Target, a rhodanese domain-containing protein from Roseobacteraceae: MDIKEISDQFYIAPQITEADFALLRDKGIRSIICNRPDGEDAGQPRFQDLSNKAQKQGIEMRHIPVSGGIFNDESVAEFSNALNILPKPILAYCRTGMRSAALWSLAKAQDMPLSEILSATRNAGYDVKDVVRQATDRGKPTG

Starting binder, a 113-residue nanobody (VHH): DVQLQASGGGSVQAGGSLRLSCVASQNTSNIQLVGWYRQVPGSQRERVALIFRTRPSYAGSVEGRFTISRDNAKNSIYLQMNNLKPEDSAVYYCRAINIGDYWGQGTQVTVSS

Computed backbone of the complex, before any changes:
Amino acid sequence: MDIKEISDQFYIAPQITEADFALLRDKGIRSIICNRPDGEDAGQPRFQDLSNKAQKQGIEMRHIPVSGGIFNDESVAEFSNALNILPKPILAYCRTGMRSAALWSLAKAQDMPLSEILSATRNAGYDVKDVVRQATDRGKPTG
Amino acid sequence: DVQLQASGGGSVQAGGSLRLSCVASQNTSNIQLVGWYRQVPGSQRERVALIFRTRPSYAGSVEGRFTISRDNAKNSIYLQMNNLKPEDSAVYYCRAINIGDYWGQGTQVTVSS
Repeated sequence: MDIKEISDQFYIAPQITEADFALLRDKGIRSIICNRPDGEDAGQPRFQDLSNKAQKQGIEMRHIPVSGGIFNDESVAEFSNALNILPKPILAYCRTGMRSAALWSLAKAQDMPLSEILSATRNAGYDVKDVVRQATDRGKPTG
Repeated sequence: DVQLQASGGGSVQAGGSLRLSCVASQNTSNIQLVGWYRQVPGSQRERVALIFRTRPSYAGSVEGRFTISRDNAKNSIYLQMNNLKPEDSAVYYCRAINIGDYWGQGTQVTVSS
């Protein structure tokens, strides 16, 4: 499993499966955020099935699906809330990890310097520059 | 832990106005997202208007007619609804996201032709 640490106690990965839970427990993961809608690919594990298995292992799961590359304010607010309240360490995943990296970046955009966000995501193999710039413009008050 | 109490619904003729209020039980100054959603029976709840941090946004069907605002001194969120149409009839719910995700109980808006 290709798990990338973005910041202290926060990890991003591509799609996980039930087989990954042993590794996740060994890493001490306490919570998982799924940013992938059900039904994107054939054979994709359903969120509810993974959530049921995670619960039996003491791992909380949250579903904050994003599709079409659209990162609306609700999803960013829900992601930011999850970062604040879920037991750490937290793993977020989607198909490739890119949507999860983008959501993390947008949640941090007004609390962390852009250069630190870009460095952390680039070190993990994700380029979120255009997404964060676009959201920063939308976050500004309009006249 | 945050309680949201919605009010201000009622019946109006098409073209009329209503102002919805939502009072929070706690200070709203640090709330990341506040908003209004609406639902007709048998449909999904839909977004109407949000304030995310400082930026308001609106569903296309209400833009130019509805205005969302907040008054942190009164721990309140408002939706001014002008030029109401029969298709605006719904139960309107307020929402707040901060440490948790909280919903009001809803207030009915009915717009008649």

The site is a helical stretch of the target from Asp73 to Ile85, together with nearby Leu106, Ala107, Gln110 and the segment around Gly139. It combines three acidic residues (Asp73, Glu74, Glu78) with nonpolar Val76 and Ala77 and polar Ser80, Asn81 and Asn84. All structures and binding effects here are computed estimates that only experiments could confirm. Numbering is sequential along each chain, without an antibody scheme. Every replacement is in the binder, and each design is made from and compared with the parent, the best design so far.

The first design is p.Gln32Thr+p.Phe52Trp. Gln32 in CDR1 hydrogen-bonds to target Ser80, and Phe52 in CDR2 lies against target Asp73, Val76 and Ala77. With both replacements, predicted affinity decreases. No reliable pose emerges. Threonine may be too short or tryptophan too bulky, but their effects cannot be separated.

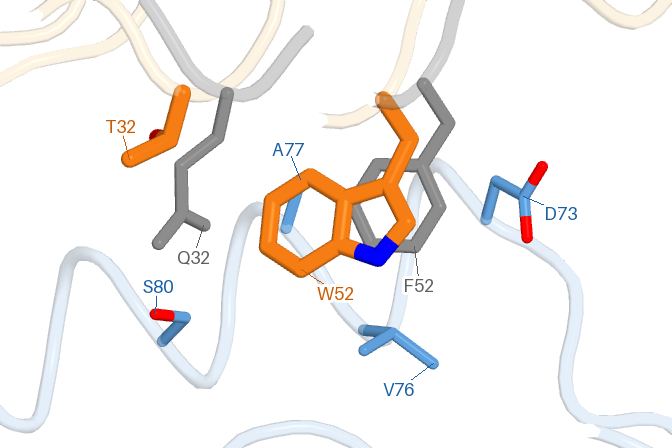
p.Gln32Thr+p.Phe52Trp beside target Asp73, Val76, Ala77 and Ser80, with old side chains gray, new ones orange and target residues blue. The close-ups each come from a single predicted structure, whose polar contacts are dashed; a bond that most other predictions lack is treated as absent in the text.

In p.Arg53Leu+p.Ser57Ala, both positions belong to CDR2. Arg53 hydrogen-bonds to the backbone of target Ala107 and rests on Gln110, while Ser57 only grazes target Asp73. When the pair is introduced, modelled binding declines. The binder's placement becomes uncertain. Losing arginine's reach and hydrogen bond is a plausible cause, though Ala57 may contribute.

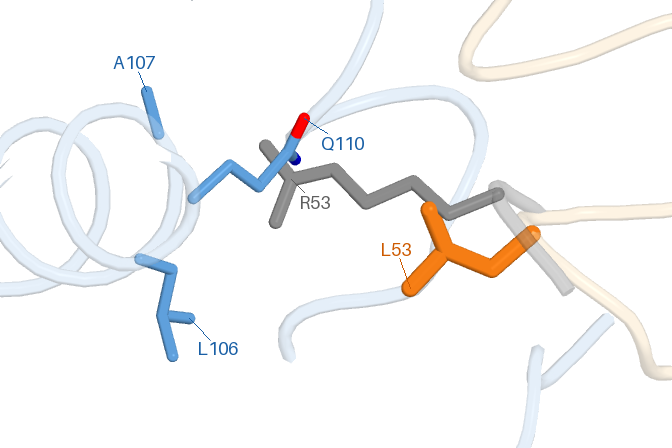
p.Arg53Leu near target Leu106, Ala107 and Gln110.

p.Gln32Asn shortens the side chain that hydrogen-bonds to target Ser80. The predicted effect is a wash. Asn32 makes the same bond, so either amide length seems to serve, and the parent stays.

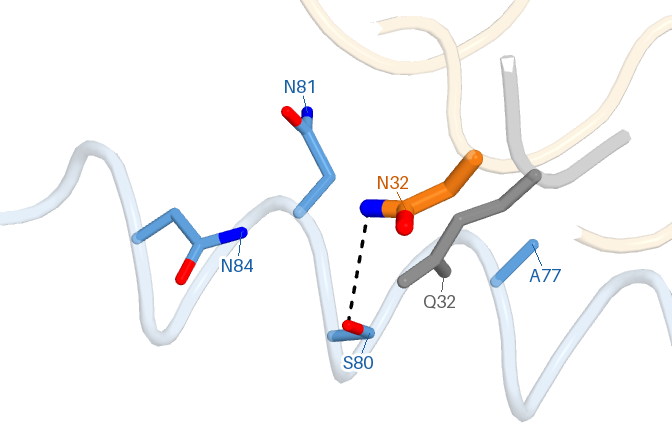
p.Gln32Asn near target Ala77, Ser80, Asn81 and Asn84.

p.Arg95His changes a CDR3 residue that forms a salt bridge with target Glu78. This variant is predicted to perform worse than the parent. It has no dependable pose. Histidine is shorter and mostly neutral, so it probably cannot keep the bridge.

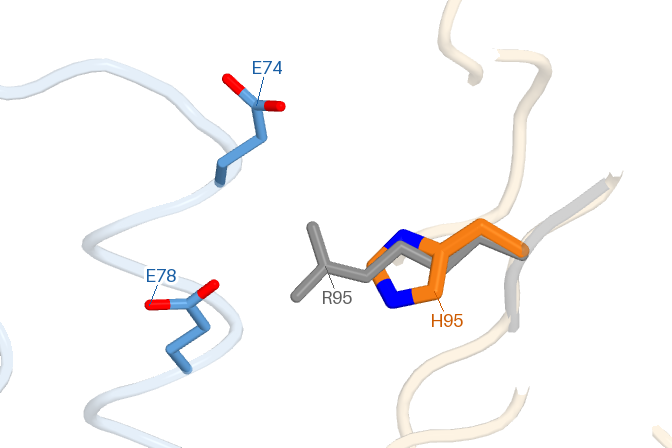
p.Arg95His, laid onto the parent's pose, with target Glu74 and Glu78.

p.Arg53Thr replaces only the arginine that contacts target Ala107 and Gln110. In this event, affinity is expected to fall. The complex cannot be placed with confidence, and a short, branched side chain may simply not reach this part of the target.

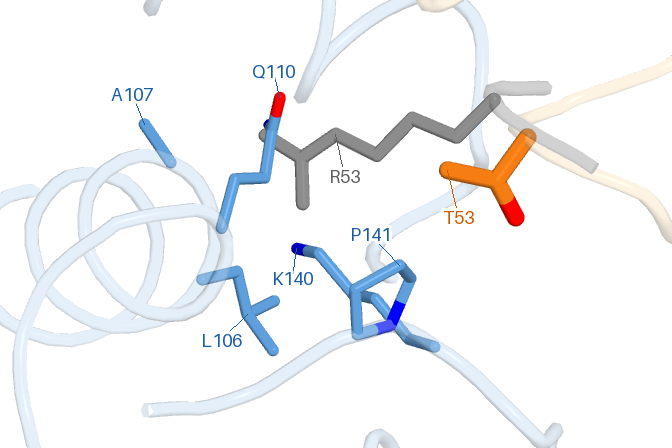
p.Arg53Thr near target Leu106, Ala107, Gln110, Lys140 and Pro141.

p.Ile99Lys alters a CDR3 residue that brushes target Asn81 and Ile85. Once it is introduced, predicted binding improves, and this design becomes the parent. Lys99 hydrogen-bonds to target Asn81 through its backbone. The benefit may therefore come from how the loop sits, or from added positive charge near an acidic site.

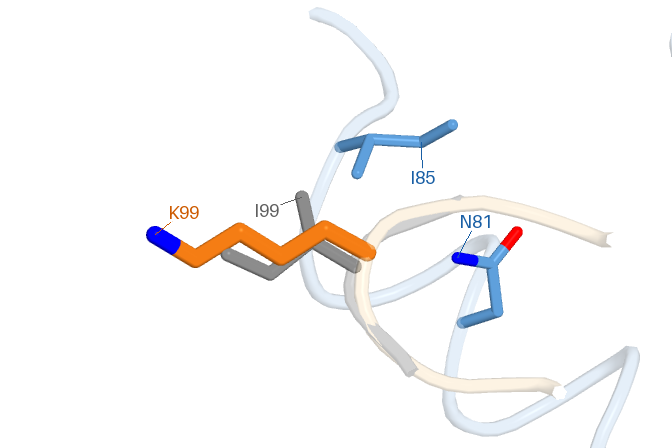
p.Ile99Lys beside target Asn81 and Ile85.

p.Gln32Met exchanges the amide bonded to target Ser80 for a flexible, nonpolar side chain. The prediction is an improvement, and the replacement is carried forward. Met32 packs against target Ala77 and Ser80. Elsewhere, binder Phe52 loses contact with target Ala77, and binder Asn98 loses a backbone hydrogen bond to target Asn81. Covering the helix surface apparently counts for more than the polar bond that glutamine or asparagine offers.

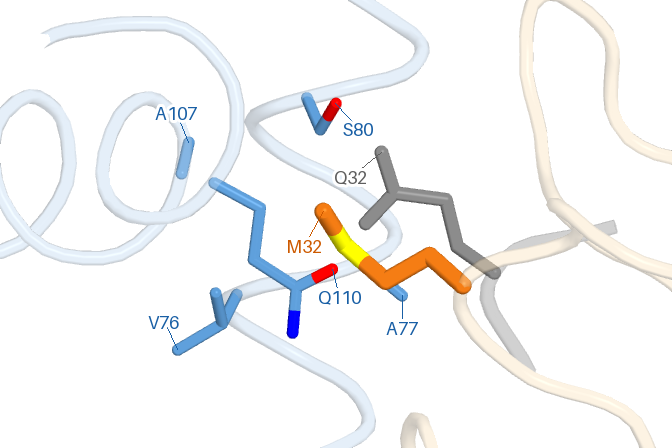
p.Gln32Met among target Val76, Ala77, Ser80, Ala107 and Gln110.

p.Arg95His is next made in this parent, where Arg95 bridges both Glu74 and Glu78 of the target. The variant performs far worse in the prediction. No credible pose is found. Results in two backgrounds now suggest that these carboxylates need a long, positively charged partner.

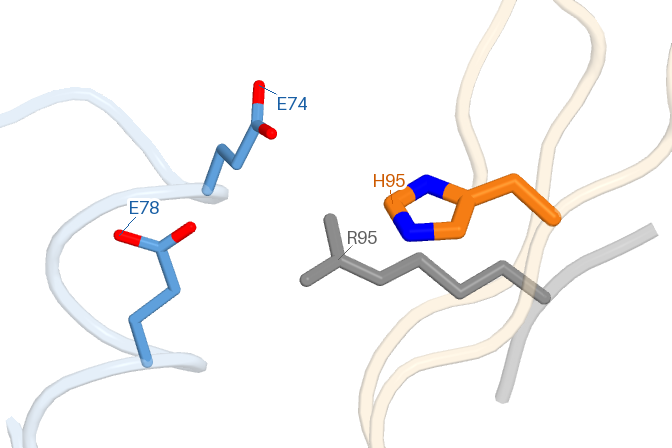
p.Arg95His beside target Glu74 and Glu78.

p.Leu33Arg changes a CDR1 leucine nestled against target Asp73, Glu74 and Ala77. With arginine here, expected affinity drops sharply. The pose is unresolved. Despite the nearby acids, the position probably needs compact nonpolar packing and has little room for a long, charged side chain.

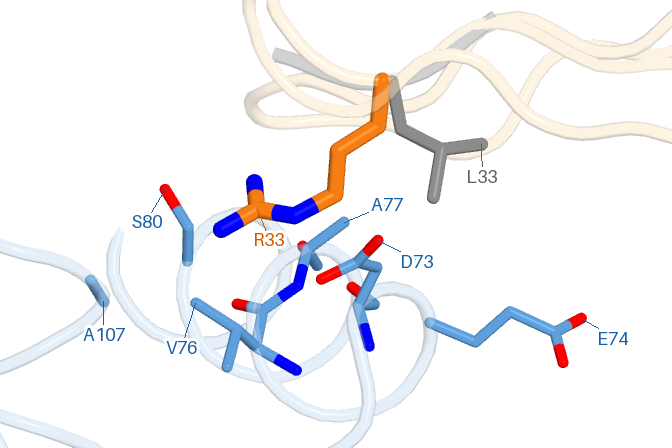
p.Leu33Arg, laid onto the parent's pose, with target Asp73, Glu74, Val76, Ala77, Ser80 and Ala107.

p.Leu50Glu replaces a CDR2 leucine that leans on target Glu74. When it enters the parent, modelled binding declines steeply. No reliable arrangement remains, most likely because the new carboxylate is repelled by target Glu74 and Asp73.

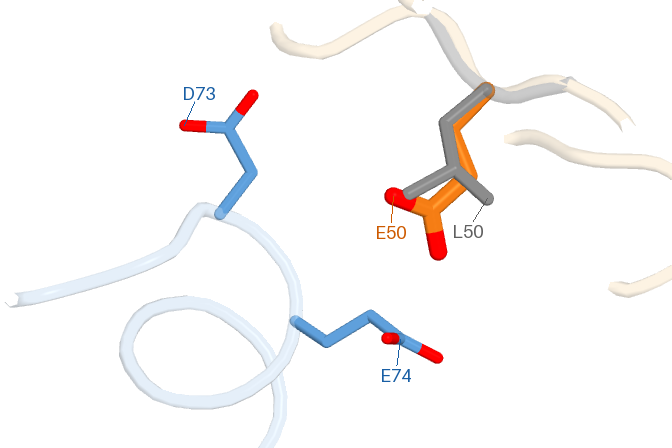
p.Leu50Glu, laid onto the parent's pose, with target Asp73 and Glu74.

The next design is p.Ile31Phe+p.Arg53Met. Ile31 in CDR1 has no consistent target contact, while Arg53 now hydrogen-bonds to the backbone of target Leu106 and rests on Gln110. The pair is a predicted improvement and becomes the parent. Met53 keeps the packing on target Gln110 without the hydrogen bond, and Phe31 makes no stable contact. Methionine is long and unbranched like arginine, which may explain why it is accommodated where the leucine and threonine designs fare worse. Neither replacement can be credited alone.

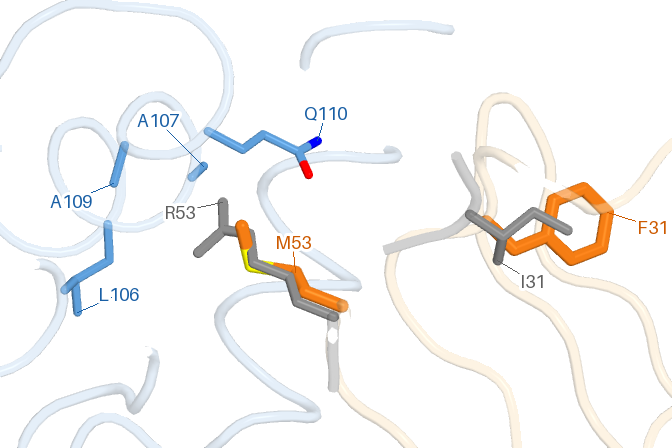
p.Ile31Phe+p.Arg53Met with target Leu106, Ala107, Ala109 and Gln110.

p.Gly100Ser adds a side chain to a CDR3 glycine whose backbone hydrogen-bonds to target Asn81. Against the target, this variant is predicted to perform far worse. Ser100 loses that bond and only skims target Asn81 and Ile85, and binder Leu50 leaves target Glu74. New packing of binder Thr54, Arg55 and Arg95 on target Pro141, Arg138 and Glu78, respectively, does not compensate. The loop may need a backbone shape that glycine adopts most easily.

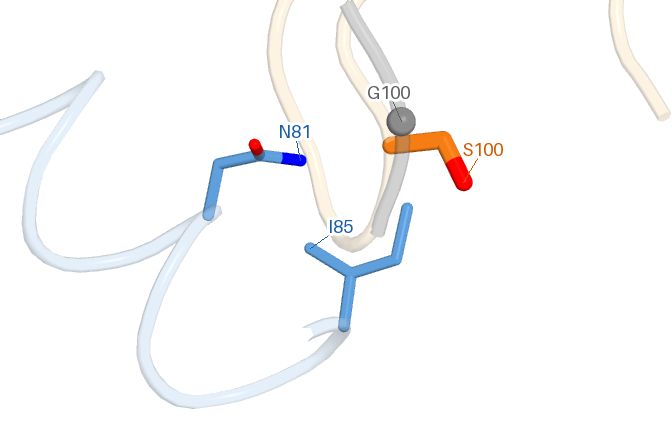
p.Gly100Ser beside target Asn81 and Ile85.

In p.Phe52His+p.Lys99Ile, Phe52 starts out against target Asp73 and Val76, and Lys99 against target Asn84. With both changed, predicted affinity decreases greatly. The binder takes a different pose, with His52 hydrogen-bonding to target Gln110 and the Leu106 backbone, and Ile99 lying on target Lys129 and Arg133. A more polar ring may loosen the original fit, but the design also undoes a favorable replacement, so the cause is not isolated.

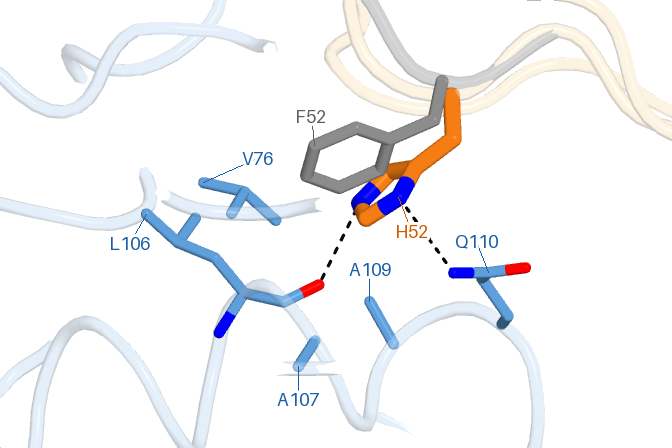
p.Phe52His, with the parent laid onto the new pose, near target Val76, Leu106, Ala107, Ala109 and Gln110.

p.Gly100Asn puts an amide on the glycine whose backbone bonds to target Asn81. When it is introduced, computed binding declines sharply. Asn100 makes only glancing contact with target Asn81, Asn84 and Ile85. Binder Lys99 gains backbone hydrogen bonds to both target asparagines, but binder Leu50 and Ile97 lose their packing on target Glu74 and Asn81, respectively. As with serine, a side chain here seems to disturb the seating of the binder.

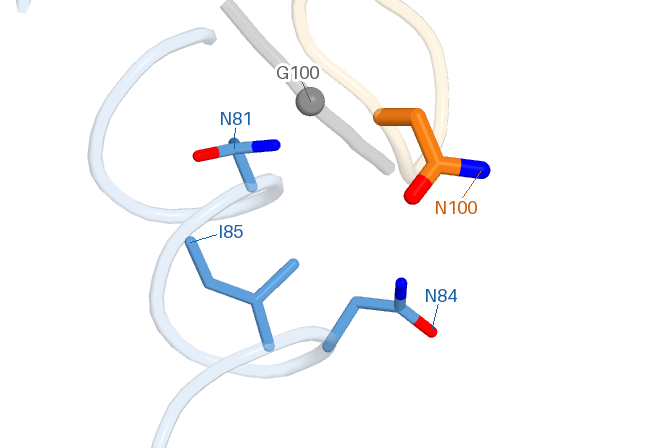
p.Gly100Asn beside target Asn81, Asn84 and Ile85.

p.Arg55Phe replaces a CDR2 arginine that forms a salt bridge with target Asp73. The predicted effect is a large impairment. Phe55 packs on target Arg138 and Gly139, and binder Met32 gains contact with target Val76. This packing apparently cannot make up for leaving the aspartate without its charged partner.

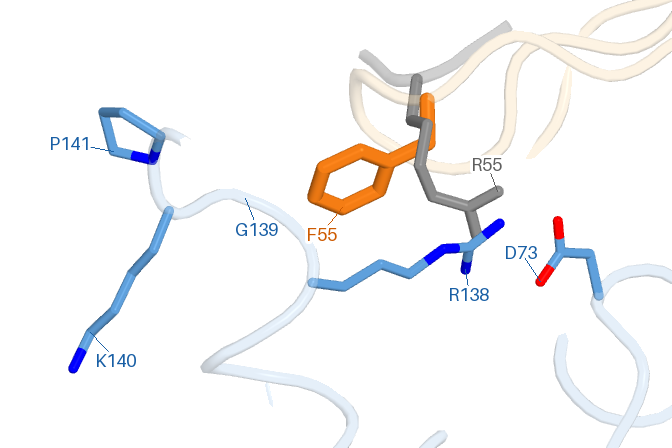
p.Arg55Phe among target Asp73, Arg138, Gly139, Lys140 and Pro141.

p.Phe52Val shrinks the side chain that covers target Asp73 and Val76. This variant is expected to perform far worse than the parent. It yields no convincing pose. Valine is still nonpolar, so the size and flat face of the ring probably matter. The paired designs with tryptophan and histidine are consistent with a close fit for phenylalanine.

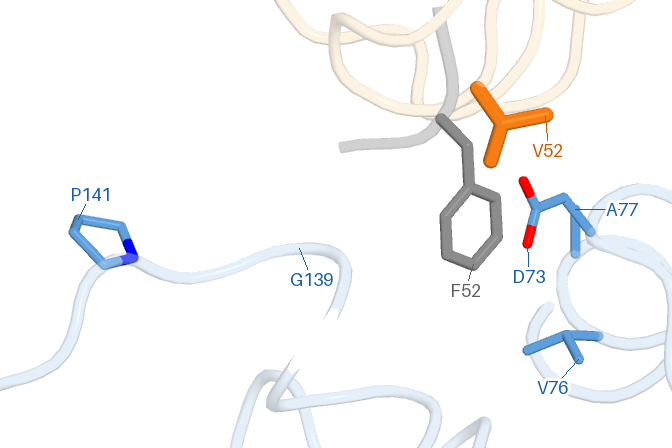
p.Phe52Val near target Asp73, Val76, Ala77, Gly139 and Pro141.

p.Ser57Arg lengthens a CDR2 residue that lightly touches target Asp73. With this replacement, predicted affinity increases, and the design becomes the parent. Arg57 forms a salt bridge with target Asp73, while binder Arg55 gives up that bridge and settles on target Gly139. Binder Met32 extends onto target Val76 and Ala107, although target Glu74 loses its packing with binder Leu50 and its bridge with binder Arg95. The likely advantage is that Asp73 stays paired while Arg55 is free to contact another part of the target.

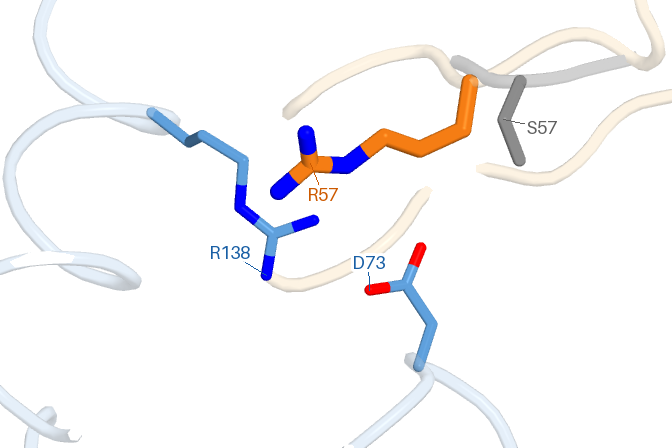
p.Ser57Arg with target Asp73 and Arg138.

The best design overall is p.Ile31Phe+p.Gln32Met+p.Arg53Met+p.Ser57Arg+p.Ile99Lys. It has a confidently modelled interface and is predicted to bind far better than the starting nanobody.

Final sequence: DVQLQASGGGSVQAGGSLRLSCVASQNTSNFMLVGWYRQVPGSQRERVALIFMTRPRYAGSVEGRFTISRDNAKNSIYLQMNNLKPEDSAVYYCRAINKGDYWGQGTQVTVSS

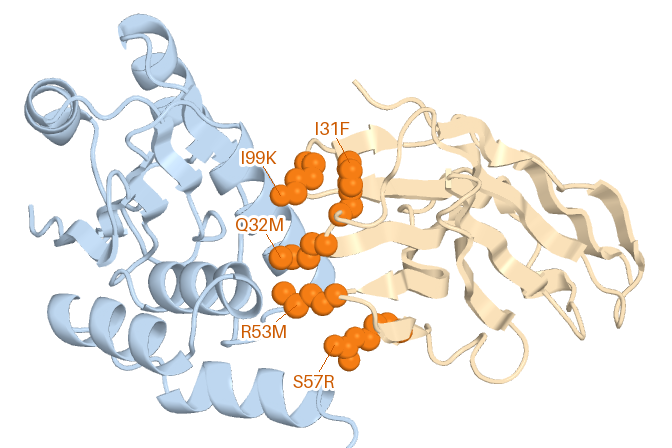
The final complex, with the target pale blue, the binder pale orange and side chains that differ from the start shown as orange spheres.

For this target, the predictions favor nonpolar packing on the helix, flanked by arginines that meet its acids. Binder Met32, Leu33, Phe52 and Ile97 together cover target Val76, Ala77 and their neighbors. Binder Arg57 pairs with target Asp73 and Arg95 with target Glu78, while framework Arg47 and Tyr37 give target Glu74 a salt bridge and a hydrogen bond. At the edges, the models favor a long, unbranched residue at binder position 53 against target Gln110, and Arg55 bonded to the backbone of target Gly139. In CDR3, Asn98 and Gly100 hydrogen-bond along target Ser80, Asn81 and Asn84, and lysine is preferred to isoleucine at 99.

The predictions argue against arginine at binder position 33, an acid at 50, a small side chain at 52, threonine at 53, phenylalanine at 55 and histidine at 95. They also favor keeping glycine at 100, where even small polar side chains are costly.